# Substitutions in a minibinder against YqeH

The target is the CP-type G domain of the uncharacterized protein YqeH from Bacillus subtilis.

Target sequence: LNILHGIGETDSLVVKIVDIFDFNGSWINGLQRLVGGNPILLVGNKADILPKSLKRERLIQWMKREAKELGLKPVDVFLVSAGRGQGIREVIDAIEHYRNGKDVYVVGCTNVGKSTFINRIIKEVSGEEDIITTSQFPGTTLDAIEIPLDDGSSLYDTPGIINN

Starting binder sequence: NEEEEERRQEQYLIYFGLVLRFLRKLIKKGVVSEEELEKYYKDSREKLKKVLSDENFAKFEQIYEDFKAQ

Predicted structure:
């Protein structure tokens, strides 16, 4: 997909969201290479379905190992429940830290909960969902949802990637 | 209402199957133990006996038995 190649030509933070229950099906082959030198933040969604007794630290360590086996080198790993709004503030803090003033691209396959995740971020940082604009992905004709950040940079919601 | 409750119970059964398969993956990776999976089932069974219809509780138990047979 040329979407990832276009991101690799930017200077940005890439946020990859996956469904923890279908980690391989949520995977984007070659993501590390295609985004160039841009850092990747890995977010596992749908953690609220799991038994409460299963500690988050164990899941995060598992995600780190799975990512390494699949060739991804994320700078950090988080768990969220986008549907419940859990873990969103921690991810926002990490995004601000790792992006260091640069644009953010949120990527993920279809059905991982990316739209819900983006909506939760919008609510937390702006309180208003109607500030979203539409722009095109770098180097493509595909539309991206753009959420302006308060330093002149933006967070982009990318089209869902269909993984066959 | 009756339709909404039936959908909720059907959705829970789907999630239950999903969680079982996920826990098995974690057991193979040494993240979770067999005892933890058995406790999850026993605790779930105790709670769901009180809230599921007889038909859906039978489906719940069948899901676990089918899962263990694999």

All structures and binding outcomes here are computational predictions, not measurements.

## Step 1: L18E, F22L, K25T

As a result of L18E, F22L and K25T, predicted affinity is lost. In the starting binder, L18 rests on target F21, K25 grazes it, and F22 lies against target F21, L50, L59 and W62. The variant cannot be placed reliably. A charge beside target F21 may be costly, but no substitution is isolated. The start remains the running best.

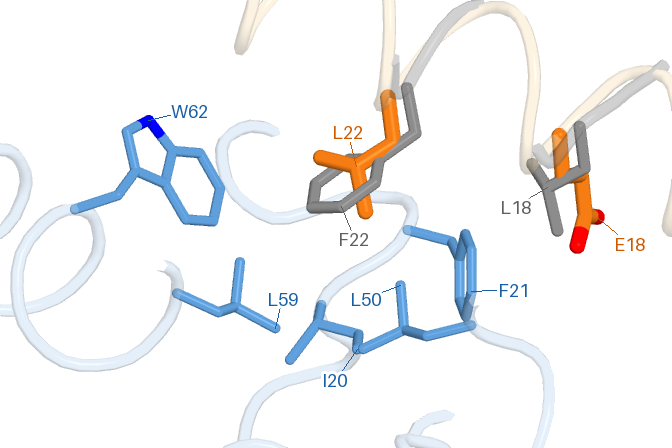
F22L and L18E near target F21, L50, L59 and W62, with old side chains gray, new ones orange and target residues blue. In every panel, a dashed line is a polar contact in that particular model; a bond that most other predictions lack is treated as absent in the text.

## Step 2: V19L

V19L greatly weakens predicted binding and is dropped. Binder V19, on helix 1, nestles against target F21, I49 and P51. Leucine yields no dependable pose, suggesting little room for a longer side chain.

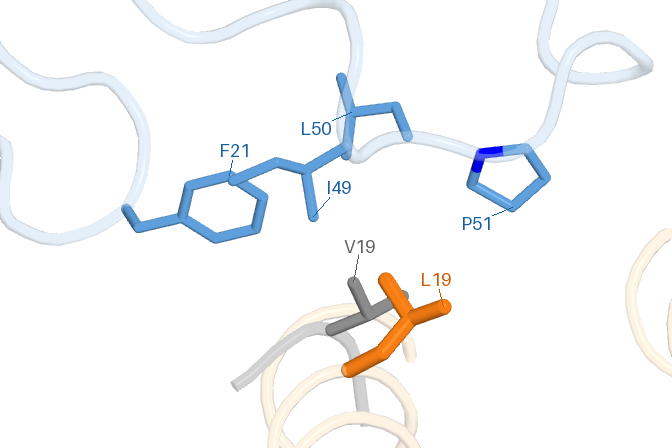
V19L beside target F21, I49, L50 and P51.

## Step 3: V19M

Modelled binding with V19M worsens sharply. Methionine is more flexible than leucine, yet the binder again finds no convincing placement. The patch around target I49 and P51 seems to prefer compact valine, which stays.

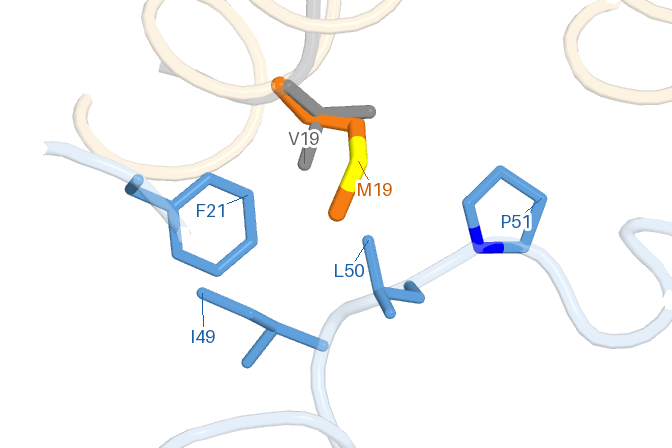
V19M beside target F21, I49, L50 and P51.

## Step 4: F22L, K39R, S44A

As a result of F22L, K39R and S44A, much predicted affinity is lost, and the set is discarded. Binder K39 and S44, on helix 2, have no lasting target contact, whereas F22 sits among hydrophobic target residues. With no trustworthy new pose, the cause cannot be assigned.

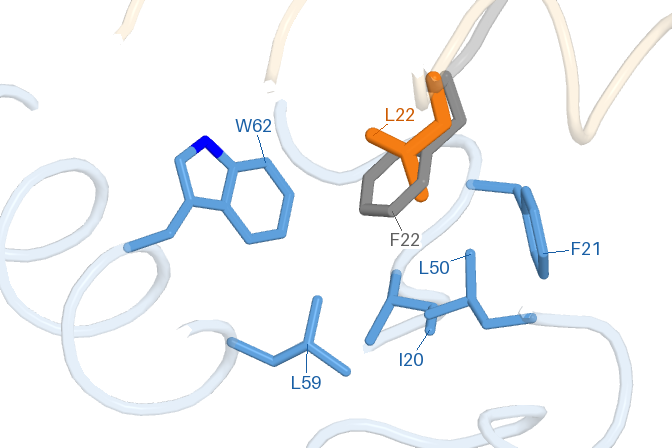
F22L among target F21, L50, L59 and W62.

## Step 5: F22I

F22I severely weakens computed binding and is not kept. The complex becomes uncertain without the binder ring that meets target F21 and W62. Isoleucine is also hydrophobic, but its branch next to the backbone may fit poorly.

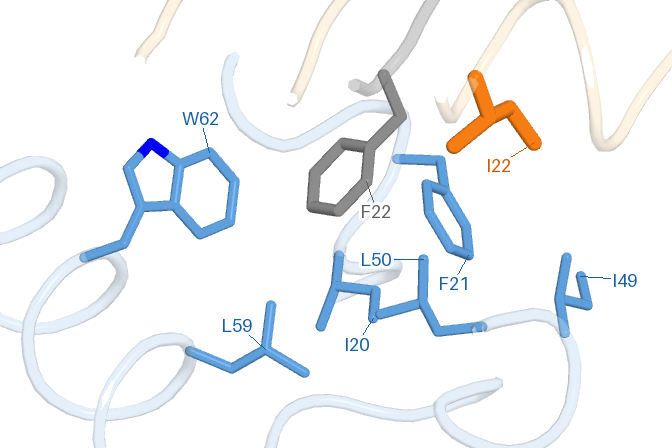
F22I among target F21, I49, L50, L59 and W62.

## Step 6: L18R, F22L, V32I

Predicted binding with L18R, F22L and V32I worsens greatly, leaving the running best unchanged. Binder V32, in the loop, only brushes target L54 and R58 beforehand, and no reliable pose emerges afterward. Position 18 again brings a charge toward target F21, though its share of the loss is unknown.

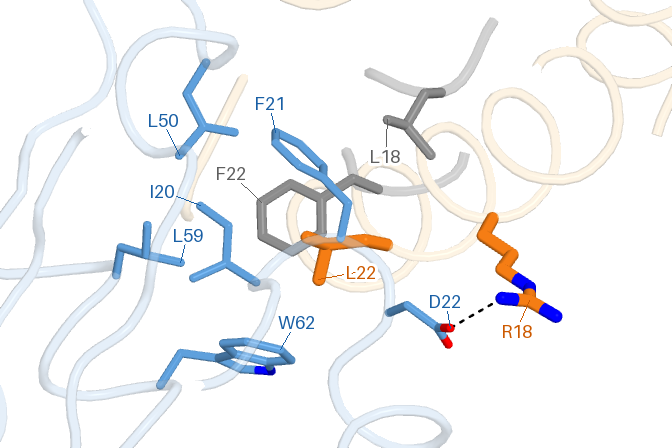
F22L and L18R near target F21, D22, L50 and W62.

## Step 7: Y15M

As a result of Y15M, predicted affinity is neither gained nor lost. Methionine on helix 1 meets target I49 as tyrosine does. Binder L23 and V32 pick up target P51 and L54 respectively, while V19 loses target F21 and P51, and K29 its salt bridge to target E69. These changes may cancel, and Y15 stays.

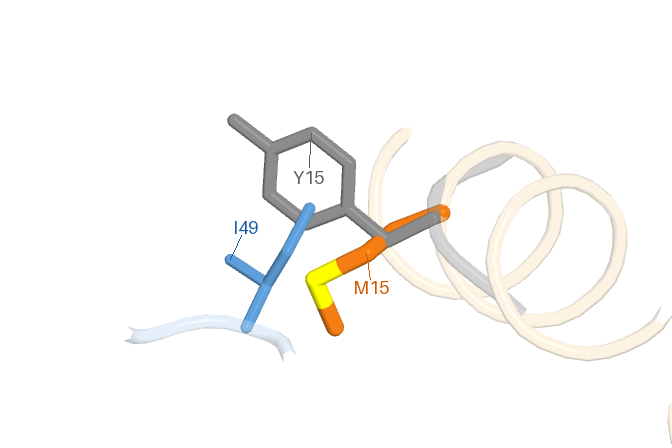
Y15M beside target I49.

## Step 8: Y15L

Y15L has essentially no effect on modelled binding and is not adopted. Leucine also leans on target I49, although binder V19 loses target F21. Position 15 apparently needs no aromatic ring.

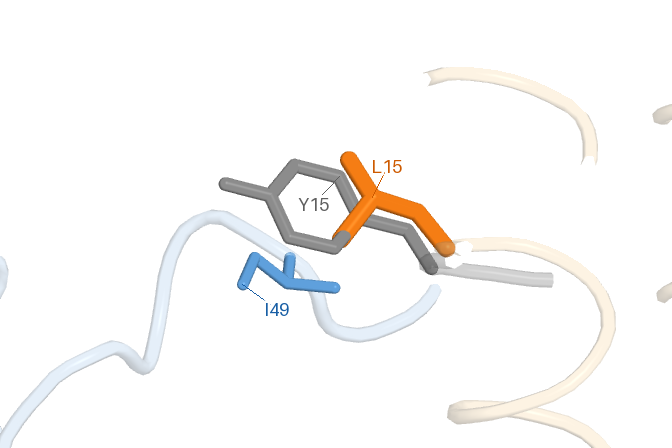
Y15L beside target I49.

## Step 9: L18F

Computed binding with L18F worsens sharply, so L18 stays. Leucine lies against target F21, and although phenylalanine could in principle stack there, no credible complex results. The ring may be too bulky.

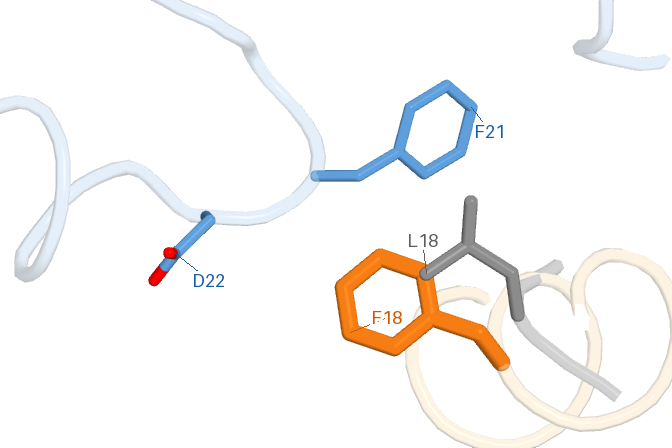
L18F near target F21 and D22.

## Step 10: L23Y

As a result of L23Y, a little predicted affinity is gained. Leucine on helix 1 only skims target P51 and L54, while tyrosine settles against P51, plausibly because aromatic rings pair well with proline. Binder F22 and L26 gain target L54, while V19 loses target F21 and V31 its packing against target R58. This becomes the running best.

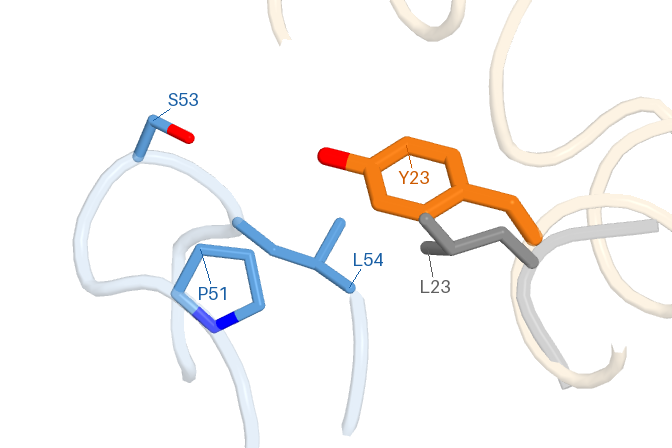
L23Y near target P51, S53 and L54.

## Step 11: E36D

E36D weakens predicted binding and is dropped. Binder E36, on helix 2, forms a salt bridge with target R58. Aspartate, probably too short to preserve it, touches target P51 instead. The pose shifts: binder Y15 gains target D19 and F21, while L18, V19 and F22 lose target F21, I49 and L54 respectively.

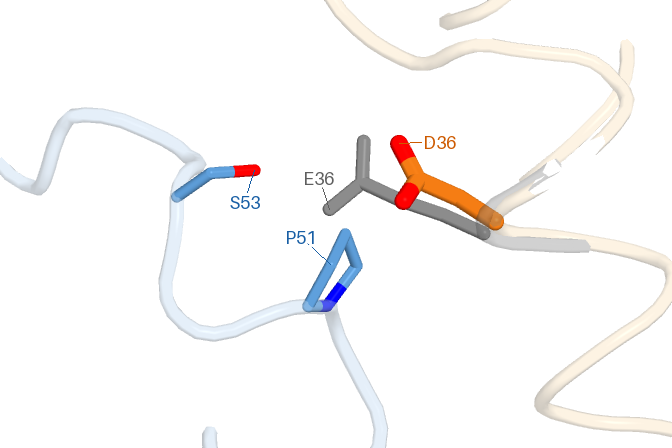
E36D near target P51 and S53, with the old binder overlaid on the new pose.

## Step 12: F22L

Modelled binding with F22L alone improves, making this the running best. Leucine keeps target F21 and W62 but gives up L50, L54 and L59. Binder K25 and K29 now reach target W62, and V31 again lies against target R58. The smaller side chain may let its neighbours settle closer, without isoleucine's branch near the backbone.

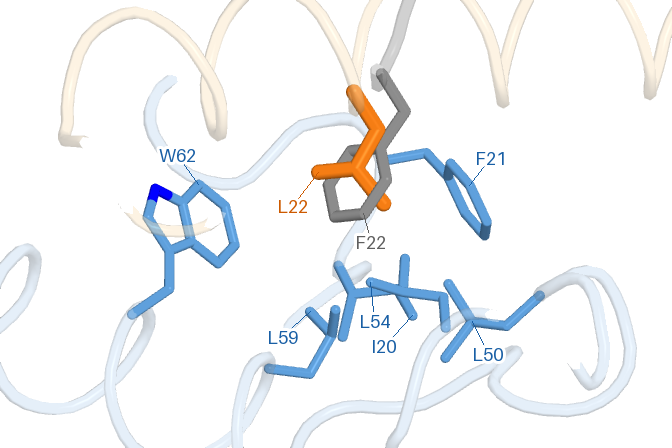
F22L among target F21, L50, L54, L59 and W62.

## Step 13: K25I

With K25I, predicted affinity is neither gained nor lost, and K25 stays. Either side chain on helix 1 touches target W62. Binder K29 loses target W62 and its backbone hydrogen bond to target R65, and V31 loses packing against target R58, perhaps offsetting any hydrophobic benefit.

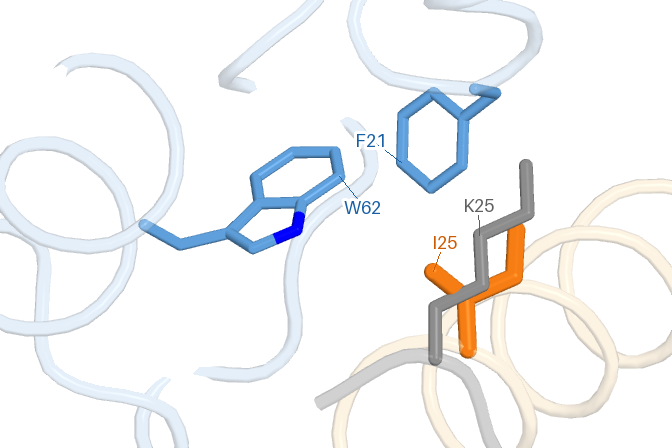
K25I near target F21 and W62.

## Step 14: L18M, V31E, E36K

L18M, V31E and E36K together greatly weaken computed binding and are discarded. In the running best, L18 meets target F21, V31 meets target R58 and W62, and E36 pairs with R58. The variant has no reliable placement. Lysine might repel target R58, but the effects are not separated.

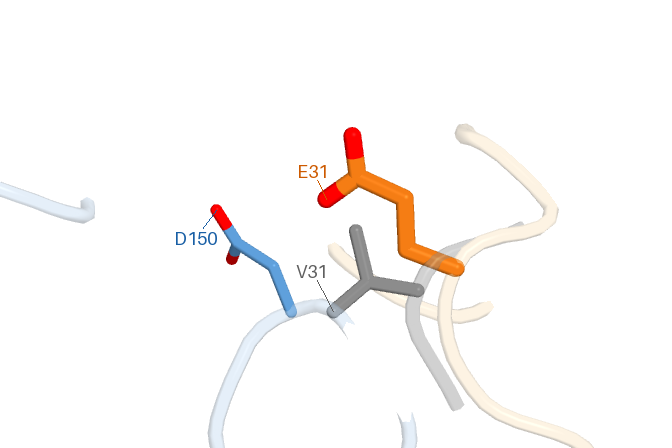
V31E with target D150, with the old binder overlaid on the new pose.

## Step 15: V31E

Predicted binding with V31E alone worsens severely, so valine stays. This binder loop residue makes a backbone hydrogen bond to target R58 and tucks against R58 and W62. Glutamate gives no dependable pose despite the nearby arginine, suggesting that the site needs nonpolar packing.

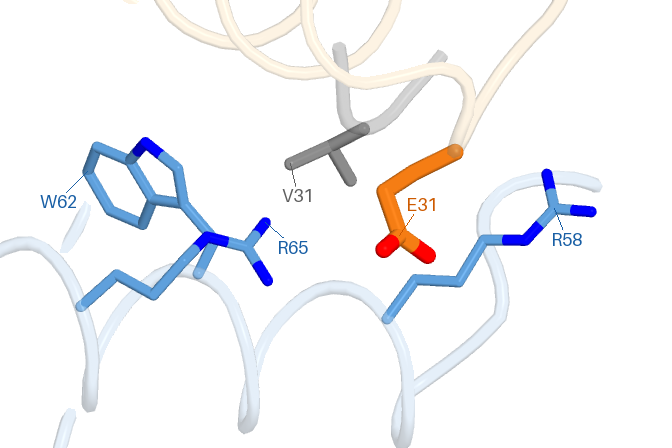
V31E near target R58, W62 and R65.

## Step 16: Y23L

The reversion Y23L brings neither gain nor loss in predicted affinity, and Y23 is retained. Tyrosine by now only grazes target P51, S53 and L54, and leucine makes no persistent contact. Binder V19 regains target F21, while K25 loses target W62, L26 loses target L54, and K29 loses its hydrogen bond to target R65. F22L thus appears not to need Y23, so its earlier failures probably involve the accompanying substitutions.

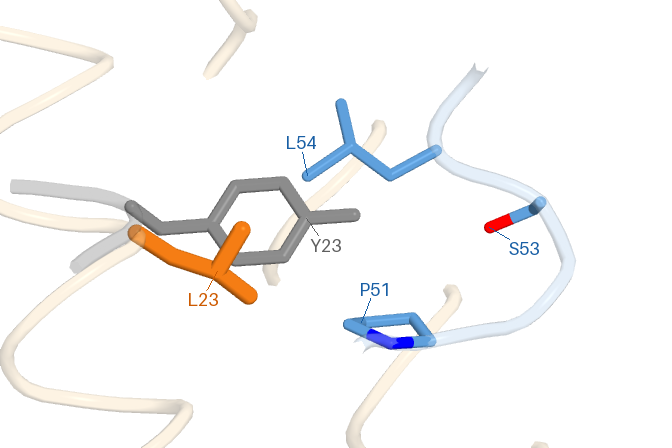
Y23L near target P51, S53 and L54.

## Step 17: E2D, Y15D, K29R

E2D, Y15D and K29R together improve modelled binding and enter the running best. Binder position 2 has no stable target contact either way, and D15 still touches target I49. R29 keeps lysine's packing against target W62, backbone hydrogen bond to R65 and salt bridges with E66 and E69, and adds packing against E69. Its broad charged group may help, but no single substitution can take the credit.

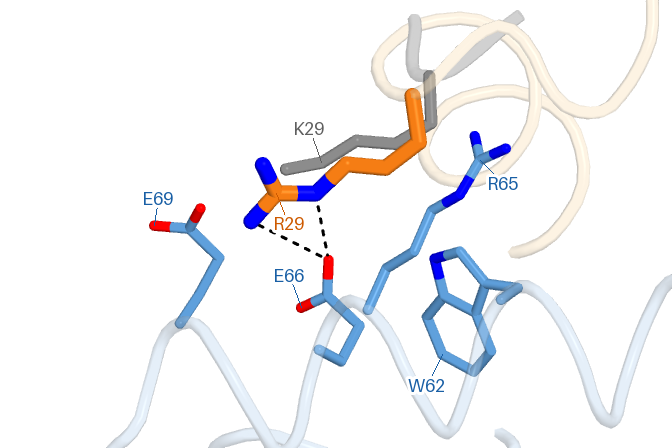
K29R near target W62, R65, E66 and E69.

## Step 18: R29K

Predicted binding with R29K holds, and R29 stays. Lysine retains target W62 and the salt bridges, losing the R65 hydrogen bond and E69 packing. Binder Y23 and L26 gain target P51 and L59 respectively, while K25 loses target W62. Arginine alone therefore seems not to explain the previous gain, and the contacts show no clear role for E2D or Y15D.

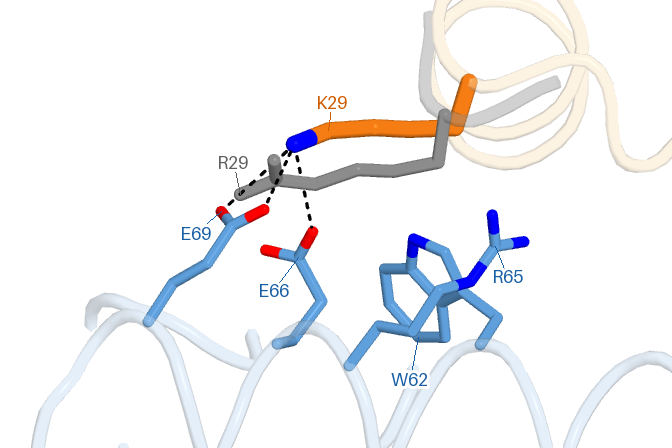
R29K near target W62, R65, E66 and E69.

## Overall best: E2D, Y15D, F22L, L23Y, K29R

The design from step 17 is predicted to bind far better than the start, with moderate confidence in its interface.

Final binder sequence: NDEEEERRQEQYLIDFGLVLRLYRKLIKRGVVSEEELEKYYKDSREKLKKVLSDENFAKFEQIYEDFKAQ

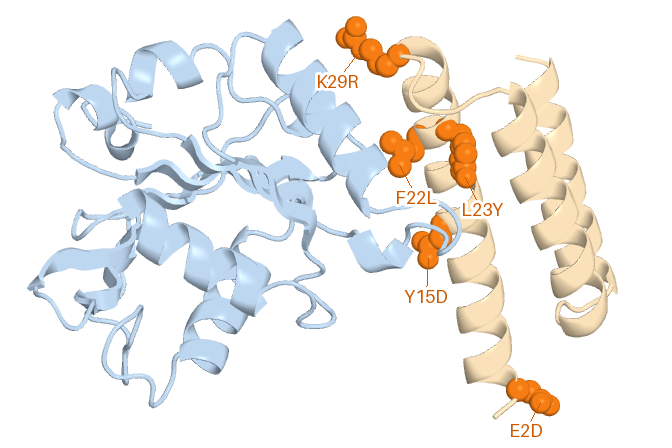
The whole final complex, with the target pale blue, the binder pale orange and side chains that differ from the start as orange spheres.

## What the target wants

The predictions favor aliphatic side chains along binder helix 1: L18 against target F21, compact V19 against target I49 and P51, L22 against target F21 and W62, and L26, never varied here, against target L54 and W62. Nonpolar binder V31 continues this surface at target R58 and W62, and Y40, also unvaried, covers target P51.

Around that core, they favor complementary charges: lysine or arginine at binder position 29 for target E66 and E69, and glutamate at 36 for target R58. Binder positions 15, 23 and 25 are more tolerant. The binder changes to avoid, by these predictions, are phenylalanine at 18, longer side chains at 19, isoleucine at 22, glutamate at 31 and aspartate at 36. Charges at 18 also look unfavorable, though they appear only in combinations.